Student: The target is the hemin receptor from a Rhodospirillaceae bacterium: MNEKPIVPDGVGPHELRELDLMLAGEKPLAMFVDEDPGNFIIPEADFDPHVQAGTFIKGEAVYRKPDVSYAPRHVYFALPSEGWRIDAMHAINEAICTGRRKATDEDEREIGRLLGYSRAQVQAFLDWRNQLQP

The starting binder is a nanobody: EVQLVESGGGLVQPGGSLRLSCAASGFPFSFYAMSWVRQAPGKGLEWVSYISSGGDNTNYADSVKGRFTISRDNSKNTLYLQMNSLRAEDTASYYCARLPTIESPKFVWGQGTLVTVSS

This is the structural model for those sequences.
Amino acid sequence: MNEKPIVPDGVGPHELRELDLMLAGEKPLAMFVDEDPGNFIIPEADFDPHVQAGTFIKGEAVYRKPDVSYAPRHVYFALPSEGWRIDAMHAINEAICTGRRKATDEDEREIGRLLGYSRAQVQAFLDWRNQLQP
Amino acid sequence: EVQLVESGGGLVQPGGSLRLSCAASGFPFSFYAMSWVRQAPGKGLEWVSYISSGGDNTNYADSVKGRFTISRDNSKNTLYLQMNSLRAEDTASYYCARLPTIESPKFVWGQGTLVTVSS
Repeated sequence: MNEKPIVPDGVGPHELRELDLMLAGEKPLAMFVDEDPGNFIIPEADFDPHVQAGTFIKGEAVYRKPDVSYAPRHVYFALPSEGWRIDAMHAINEAICTGRRKATDEDEREIGRLLGYSRAQVQAFLDWRNQLQP
Repeated sequence: EVQLVESGGGLVQPGGSLRLSCAASGFPFSFYAMSWVRQAPGKGLEWVSYISSGGDNTNYADSVKGRFTISRDNSKNTLYLQMNSLRAEDTASYYCARLPTIESPKFVWGQGTLVTVSS
């Protein structure tokens, strides 16, 4: 077994804590990705009662390319005053996932900002990811 | 459970070709960018190639440009590396890697497949 790269400090601080952070008002938007058709486990069922209670609002979309029977399904949860973040995230993901344009570093920064990561956390992630490719 | 399983390695003469495959399961494959990484005996990791989630953006290490081609078939959850004009210095274990996202920062790679280029 070869050594895996280790996730650096400051990368992914919201992972597995999205619900808790949103309930505390500390994270404005969470995004989870499934497939259509498909059946991966995402924490949608943990969030849905809070949407019913009015604590969160929900968006979802399937981003299908022409001539492809298979597509990512995105589920968004936001704090009630942060619904504009769902619209902004949707616009970015639709363009990229449907192939209308290529993703850029600016898109990654905006995605991170919309999800409630700091500029430093987004930069730590970008530096990390750039080490994992040519 | 997230899994990446590489195959297609073996012994080949210089100038020969091999096609590596990587079967992915347990995650939405089409959402993730992917890489091939290799490790020669006694050496560090070298990031060989990158492909975007949709397959329309690729990049290569200078050492393999023009000889290797990365591709993916999202309908089959499979990543490929076509290796042509193989050289002795291409001898390595080759690993398929799922690149992290900001919400899913965990690096995932497989068990590897050994490629030996020898006369």

How does it sit?

Tutor: The structures and binding effects here may be plausible, but all are computed, not measured. Numbering runs sequentially along each chain, without an antibody scheme. The binder's CDR1 loop lies against target Val33, Glu35 and Phe40. CDR3 reaches target Tyr117, Phe125 and Trp128, while framework tryptophans touch both ends of the target chain.

Student: What about alanine in place of Gly26 and asparagine in place of Thr101? The originals graze target Phe40 and Phe125, respectively.

Tutor: The result is far inferior by the score. Both light contacts persist, so they don't explain the drop.

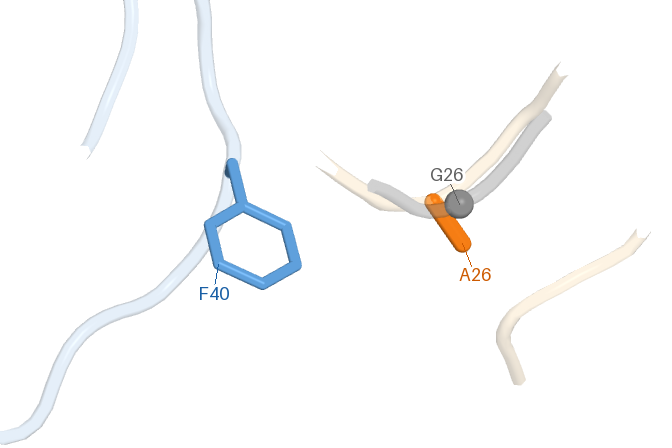
Alanine in place of Gly26 near target Phe40, with the old residue gray, the new orange and the target blue. The close-ups each come from a single predicted structure, whose polar contacts are dashed; the text goes by what most predictions agree on, which may be fewer bonds.

Student: And glutamine in place of Asp56, with glutamate in place of Leu99? Asp56 brushes target Lys102, and Leu99 brushes target Leu132 and Gln133.

Tutor: Inferior by the score, so the starting design remains the parent sequence. Glu99 hydrogen-bonds to target Gln133, but putting a charge beside target Leu132 may cost more than that returns.

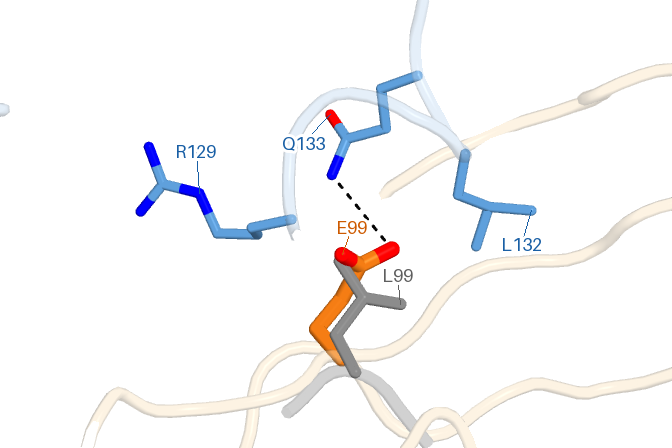
Glutamate in place of Leu99, with target Arg129, Leu132 and Gln133.

Student: Next is methionine in place of Phe31 and leucine in place of Pro105. Phe31 rests on target Val33 and His74; Pro105 meets target Gly12, Glu15 and Trp128.

Tutor: This pair is superior by the score and is carried forward. Met31 contacts target Pro72, His74 and Cys97, while Leu105 reaches target Val7, Val11, Pro13 and Phe125. Flexible nonpolar side chains may fit these patches well, though neither can be credited alone.

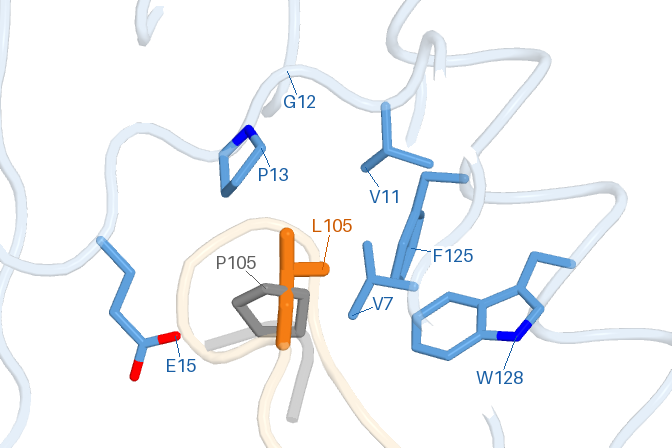
Leucine in place of Pro105, with target Val7, Val11, Pro13 and Phe125.

Student: What about alanines in place of Ser30 and Glu103? The serine skims target Tyr70, and the glutamate lies against the target's own Met31.

Tutor: Superior by the score, so both join the parent sequence. The binder shifts, and both alanines touch the target only lightly. Removing a charge near target Met31 and Leu115 may help, but the shift complicates that reading.

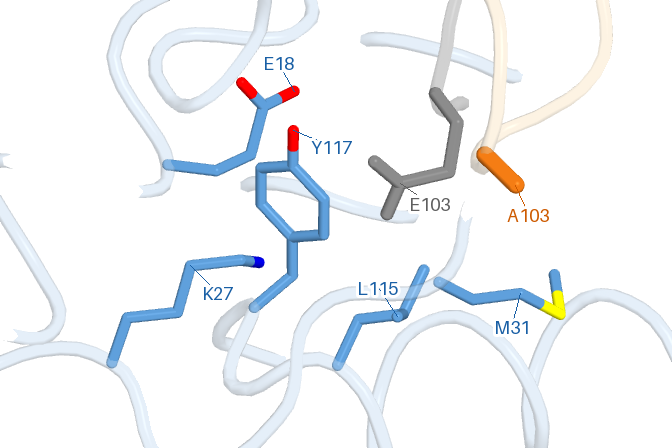
Alanine in place of Glu103, with target Glu18, Lys27, Met31 and Leu115.

Student: This round puts threonine in place of Met31 and methionine in place of Pro100. Binder Met31 now touches target Ile96 and Cys97, and Pro100 sits on target Phe125 and Trp128.

Tutor: By the score, it is far inferior. The pose changes, with Thr31 moving to target Val33 and Pro72. Met100 keeps the aromatic contacts, so the cost may lie in losing proline's rigidity or the CDR1 packing.

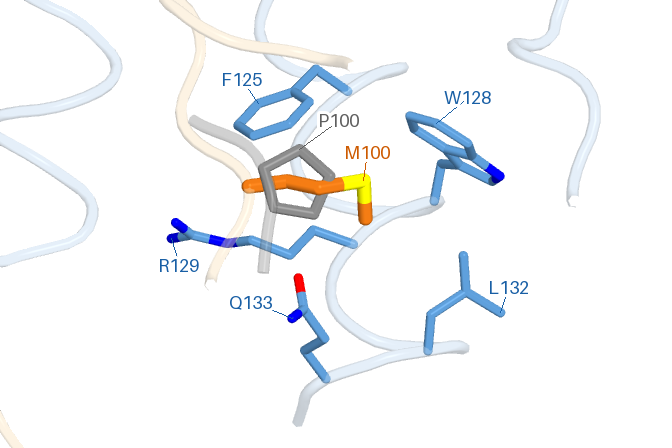
Methionine in place of Pro100, with target Phe125, Trp128 and Leu132.

Student: And threonine in place of Tyr32, with aspartate in place of Ser53? Tyr32 hydrogen-bonds to target Glu35, while Ser53 grazes target Ala103.

Tutor: That design is far inferior by the score. The binder moves, Thr32 has no lasting contact, and Asp53 hardly reaches target Lys65. The lost hydrogen bond may contribute.

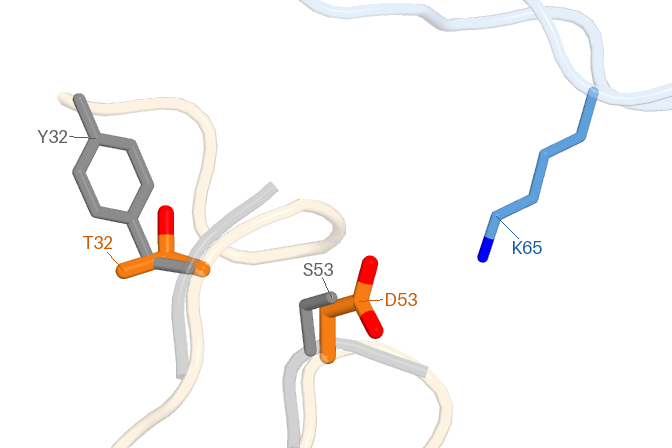
Threonine and aspartate in place of Tyr32 and Ser53, with target Lys65 and the old binder overlaid on the new pose.

Student: What does tyrosine in place of Phe107 do alone? That CDR3 ring lies among target Lys4, Pro5, Trp128 and Leu132.

Tutor: It makes the design inferior by the score. Tyr107 keeps target Pro5 and Leu132 but loses the others, suggesting that a hydroxyl suits this largely nonpolar site poorly.

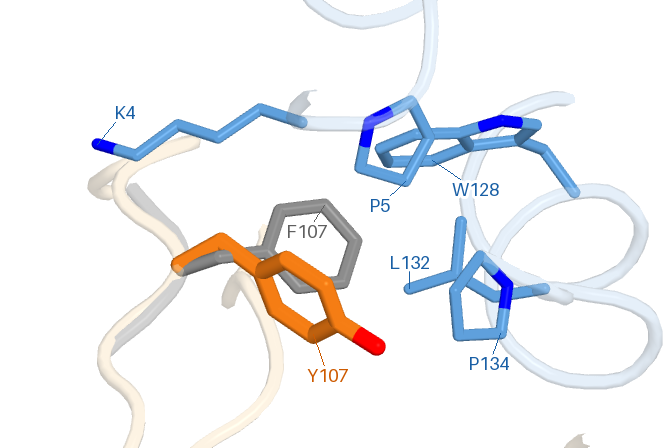
Tyrosine in place of Phe107, with target Lys4, Pro5, Trp128 and Leu132.

Student: How about arginine in place of Tyr32, the partner of target Glu35, and valine in place of binder Ala103, which skims target Glu15, Met31 and Leu115?

Tutor: The pair comes out inferior by the score. Arg32 forms a salt bridge with target Glu35, and Val103 touches as lightly as alanine. Losses elsewhere, including the backbone bond from binder Ile102 to target Glu108, may outweigh the bridge.

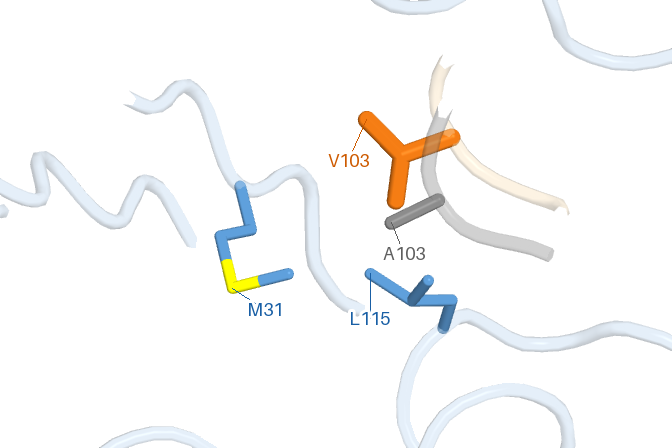
Valine in place of Ala103, with target Met31 and Leu115.

Student: And aspartate in place of Ser104, which just reaches target Glu15?

Tutor: Superior by the score, and it enters the parent sequence. Asp104 sits near the like charge of target Glu15, which cannot explain a gain. The benefit may be indirect, since binder Trp47 gains packing against target Gln133 and Pro134, and binder Pro100 against target Leu132.

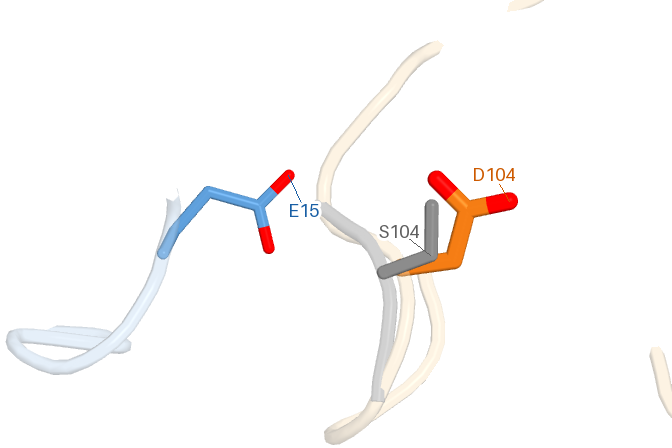
Aspartate in place of Ser104, beside target Glu15.

Student: What about glutamine in place of Asp56 by itself? The aspartate now forms a salt bridge with target Lys102.

Tutor: The score is about level, so Asp56 stays. Gln56 hydrogen-bonds to the backbone of target Ala103, apparently an even trade. This hints that Glu99 is the liability in the earlier pairing, although the parent sequence differs.

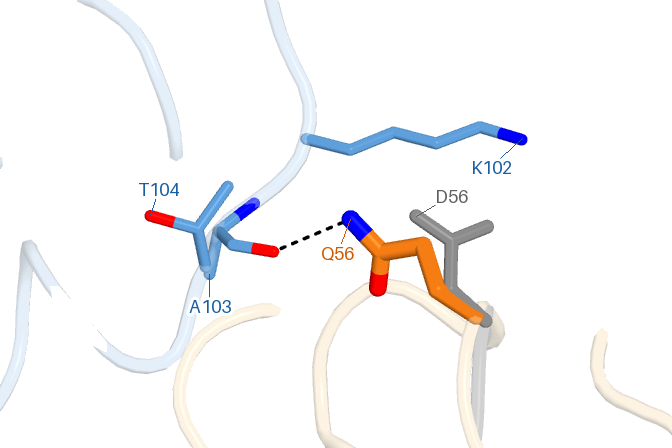
Glutamine in place of Asp56, with target Lys102, Ala103 and Thr104.

Student: Next come isoleucine in place of Ser35 and aspartate in place of Pro100. Ser35 brushes target Leu132; Pro100 rests against target Phe125, Trp128 and Leu132.

Tutor: Together they are far inferior by the score. The pose shifts, and although Ile35 meets target Leu132 and Gln133, Asp100 keeps only the backbone bond to target Arg129. A carboxylate probably suits that hydrophobic surface badly.

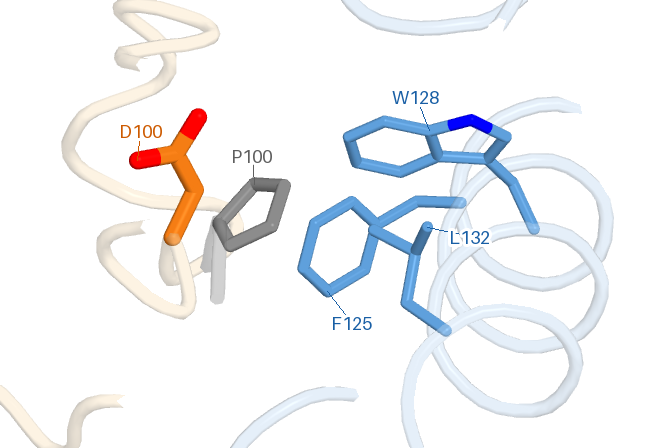
Aspartate in place of Pro100, with target Phe125, Trp128 and Leu132.

Student: And leucine in place of Ile102, with arginine in place of Leu105? Ile102 nestles among target Glu108, Ile111, Gly112, Tyr117 and Phe125; Leu105 touches target Gly12, Glu15 and Phe125.

Tutor: Far inferior by the score. Arg105 gains a salt bridge to target Glu15 but leaves Phe125, the only target residue Leu102 still packs against. New polar bonds seemingly cannot make up for the lost fit.

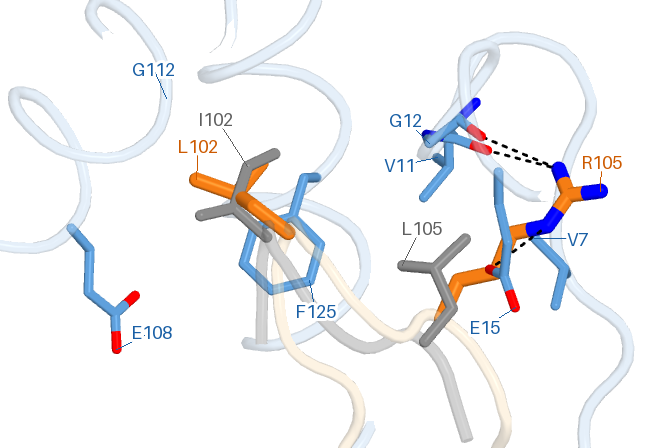
Leucine and arginine in place of Ile102 and Leu105, with target Glu15, Glu108 and Phe125.

Student: What of serine in place of Tyr50, which leans on target Gln133, and glutamine in place of Pro100, on its hydrophobic patch?

Tutor: This round is far inferior by the score. In a shifted pose, Ser50 hydrogen-bonds to target Gln133, while Gln100 keeps target Trp128 but loses Phe125 and Leu132. Losing the proline is again a plausible cause.

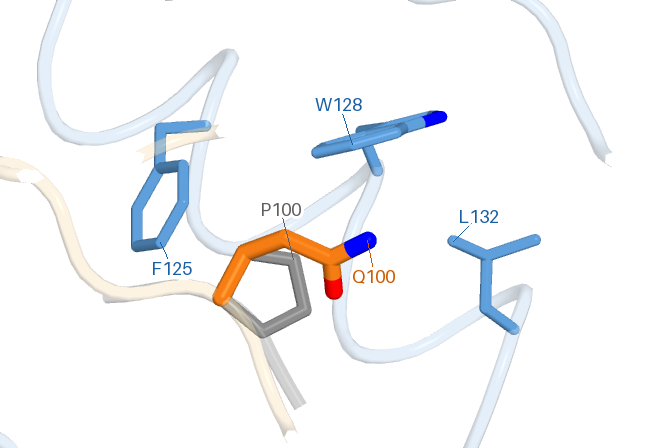
Glutamine in place of Pro100, with target Phe125, Trp128 and Leu132.

Student: And valines in place of Phe27 and Met31? In CDR1, the first grazes target Tyr70 and the second contacts target Ile96 and Cys97.

Tutor: They prove inferior by the score. Val27 only skims target Phe40, and Val31 settles on target Pro72. Like threonine, it may be too short to reach methionine's patch.

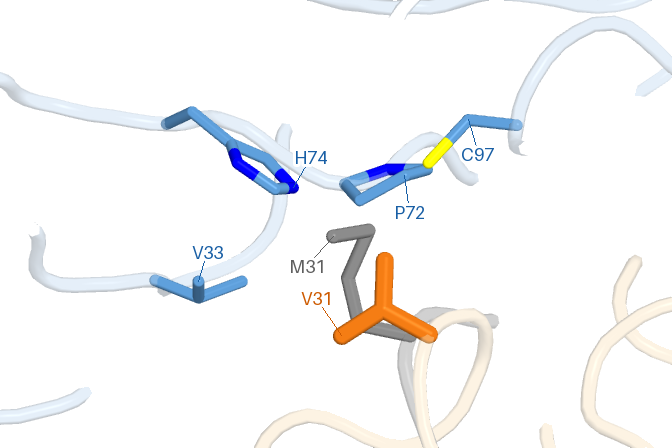
Valine in place of Met31, with target Pro72 and Cys97 and the old binder overlaid on the new pose.

Student: What about phenylalanine back in place of Met31, on that same patch, with glutamate in place of Lys106, which brushes target Glu15?

Tutor: The score hardly moves, and the parent sequence stands. Phe31 covers target Asn93, Ile96 and Cys97, while Glu106 has no stable partner. Either large nonpolar residue seems acceptable at binder position 31.

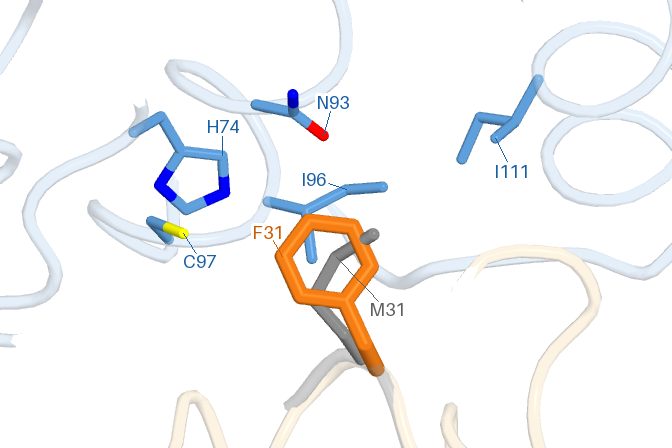
Phenylalanine in place of Met31, with target Asn93, Ile96 and Cys97.

Student: And tyrosine in place of Phe27, with phenylalanine in place of Thr101? Phe27 lightly touches target Tyr70, as Thr101 does target Glu108, Phe125 and Arg129.

Tutor: Comparable by the score, so neither is kept. Tyr27 makes a backbone hydrogen bond to target Tyr70, and Phe101 lies against target Glu108 and Ile111. Binder Ile102 loses target Gly112, perhaps offsetting those gains.

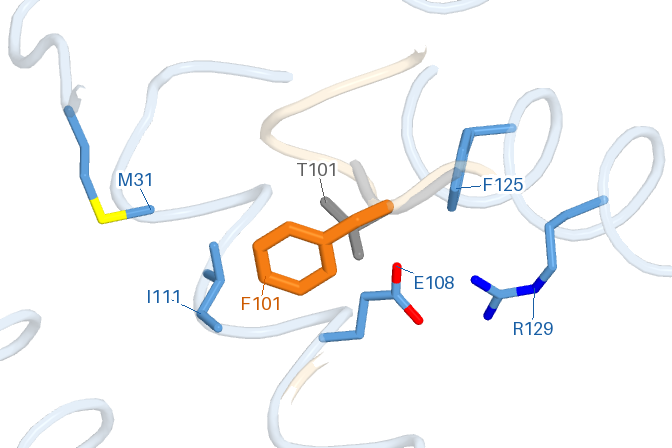
Phenylalanine in place of Thr101, with target Glu108, Ile111 and Phe125.

Student: What does tyrosine in place of Phe27 do alone, beside target Tyr70?

Tutor: It leaves the score essentially unchanged and is not kept. The backbone bond appears again, so neither it nor Phe101 seems to add much.

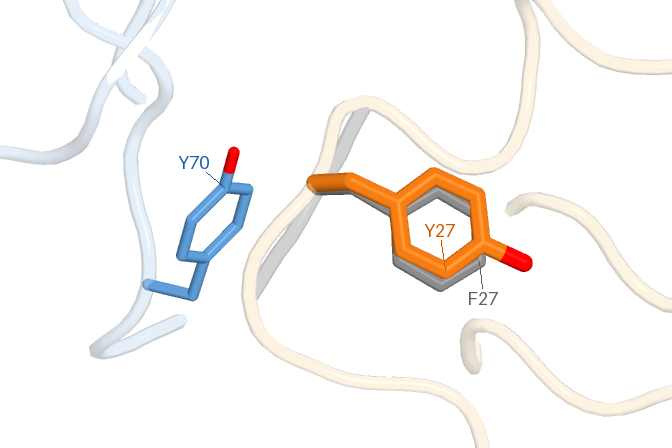
Tyrosine in place of Phe27, beside target Tyr70.

Student: How about valine in place of Tyr50 and tyrosine in place of Pro100? Tyr50 still meets target Gln133, and Pro100 target Phe125, Trp128 and Leu132.

Tutor: By the score, the pair is far inferior. Val50 retains its contact, and Tyr100 keeps both aromatic partners but loses target Leu132. A larger ring may be no substitute for proline's hold on the loop's shape.

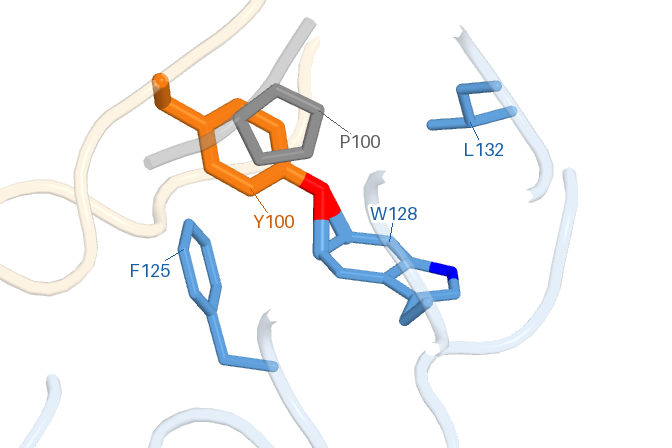
Tyrosine in place of Pro100, with target Phe125, Trp128 and Leu132.

Student: Which design is best overall?

Tutor: The one carrying Ala30, Met31, Ala103, Asp104 and Leu105. It is far superior to the start by the score, and its interface is confidently predicted: EVQLVESGGGLVQPGGSLRLSCAASGFPFAMYAMSWVRQAPGKGLEWVSYISSGGDNTNYADSVKGRFTISRDNSKNTLYLQMNSLRAEDTASYYCARLPTIADLKFVWGQGTLVTVSS

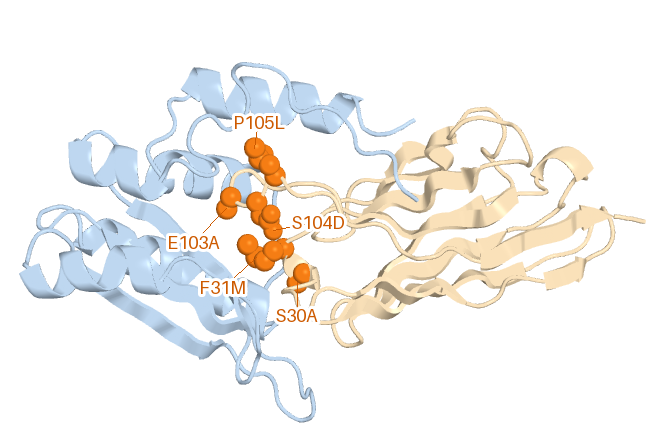
The final complex, with the target pale blue, the binder pale orange and side chains differing from the start as orange spheres.

Student: So what does this target want from a binder?

Tutor: The predictions favor a closely fitted, nonpolar CDR3 around target Phe125, Trp128 and Leu132, built from binder Pro100, Ile102, Leu105 and Phe107. Every design lacking Pro100 falls sharply, though each carries a second replacement. In CDR1, they favor methionine or phenylalanine at position 31, facing target Ile96 and Cys97, and keeping Tyr32. Binder Trp47 and Tyr50 cover the target's C-terminal end. Alanine at binder position 103 belongs to a favored pair, and aspartate at 104 helps on its own.

They argue against short side chains at binder position 31, a hydroxyl at 107 and, more tentatively, charges at 99, 100 or 105. An added hydrogen bond or salt bridge is no assurance of stronger predicted binding, especially when nonpolar packing is lost.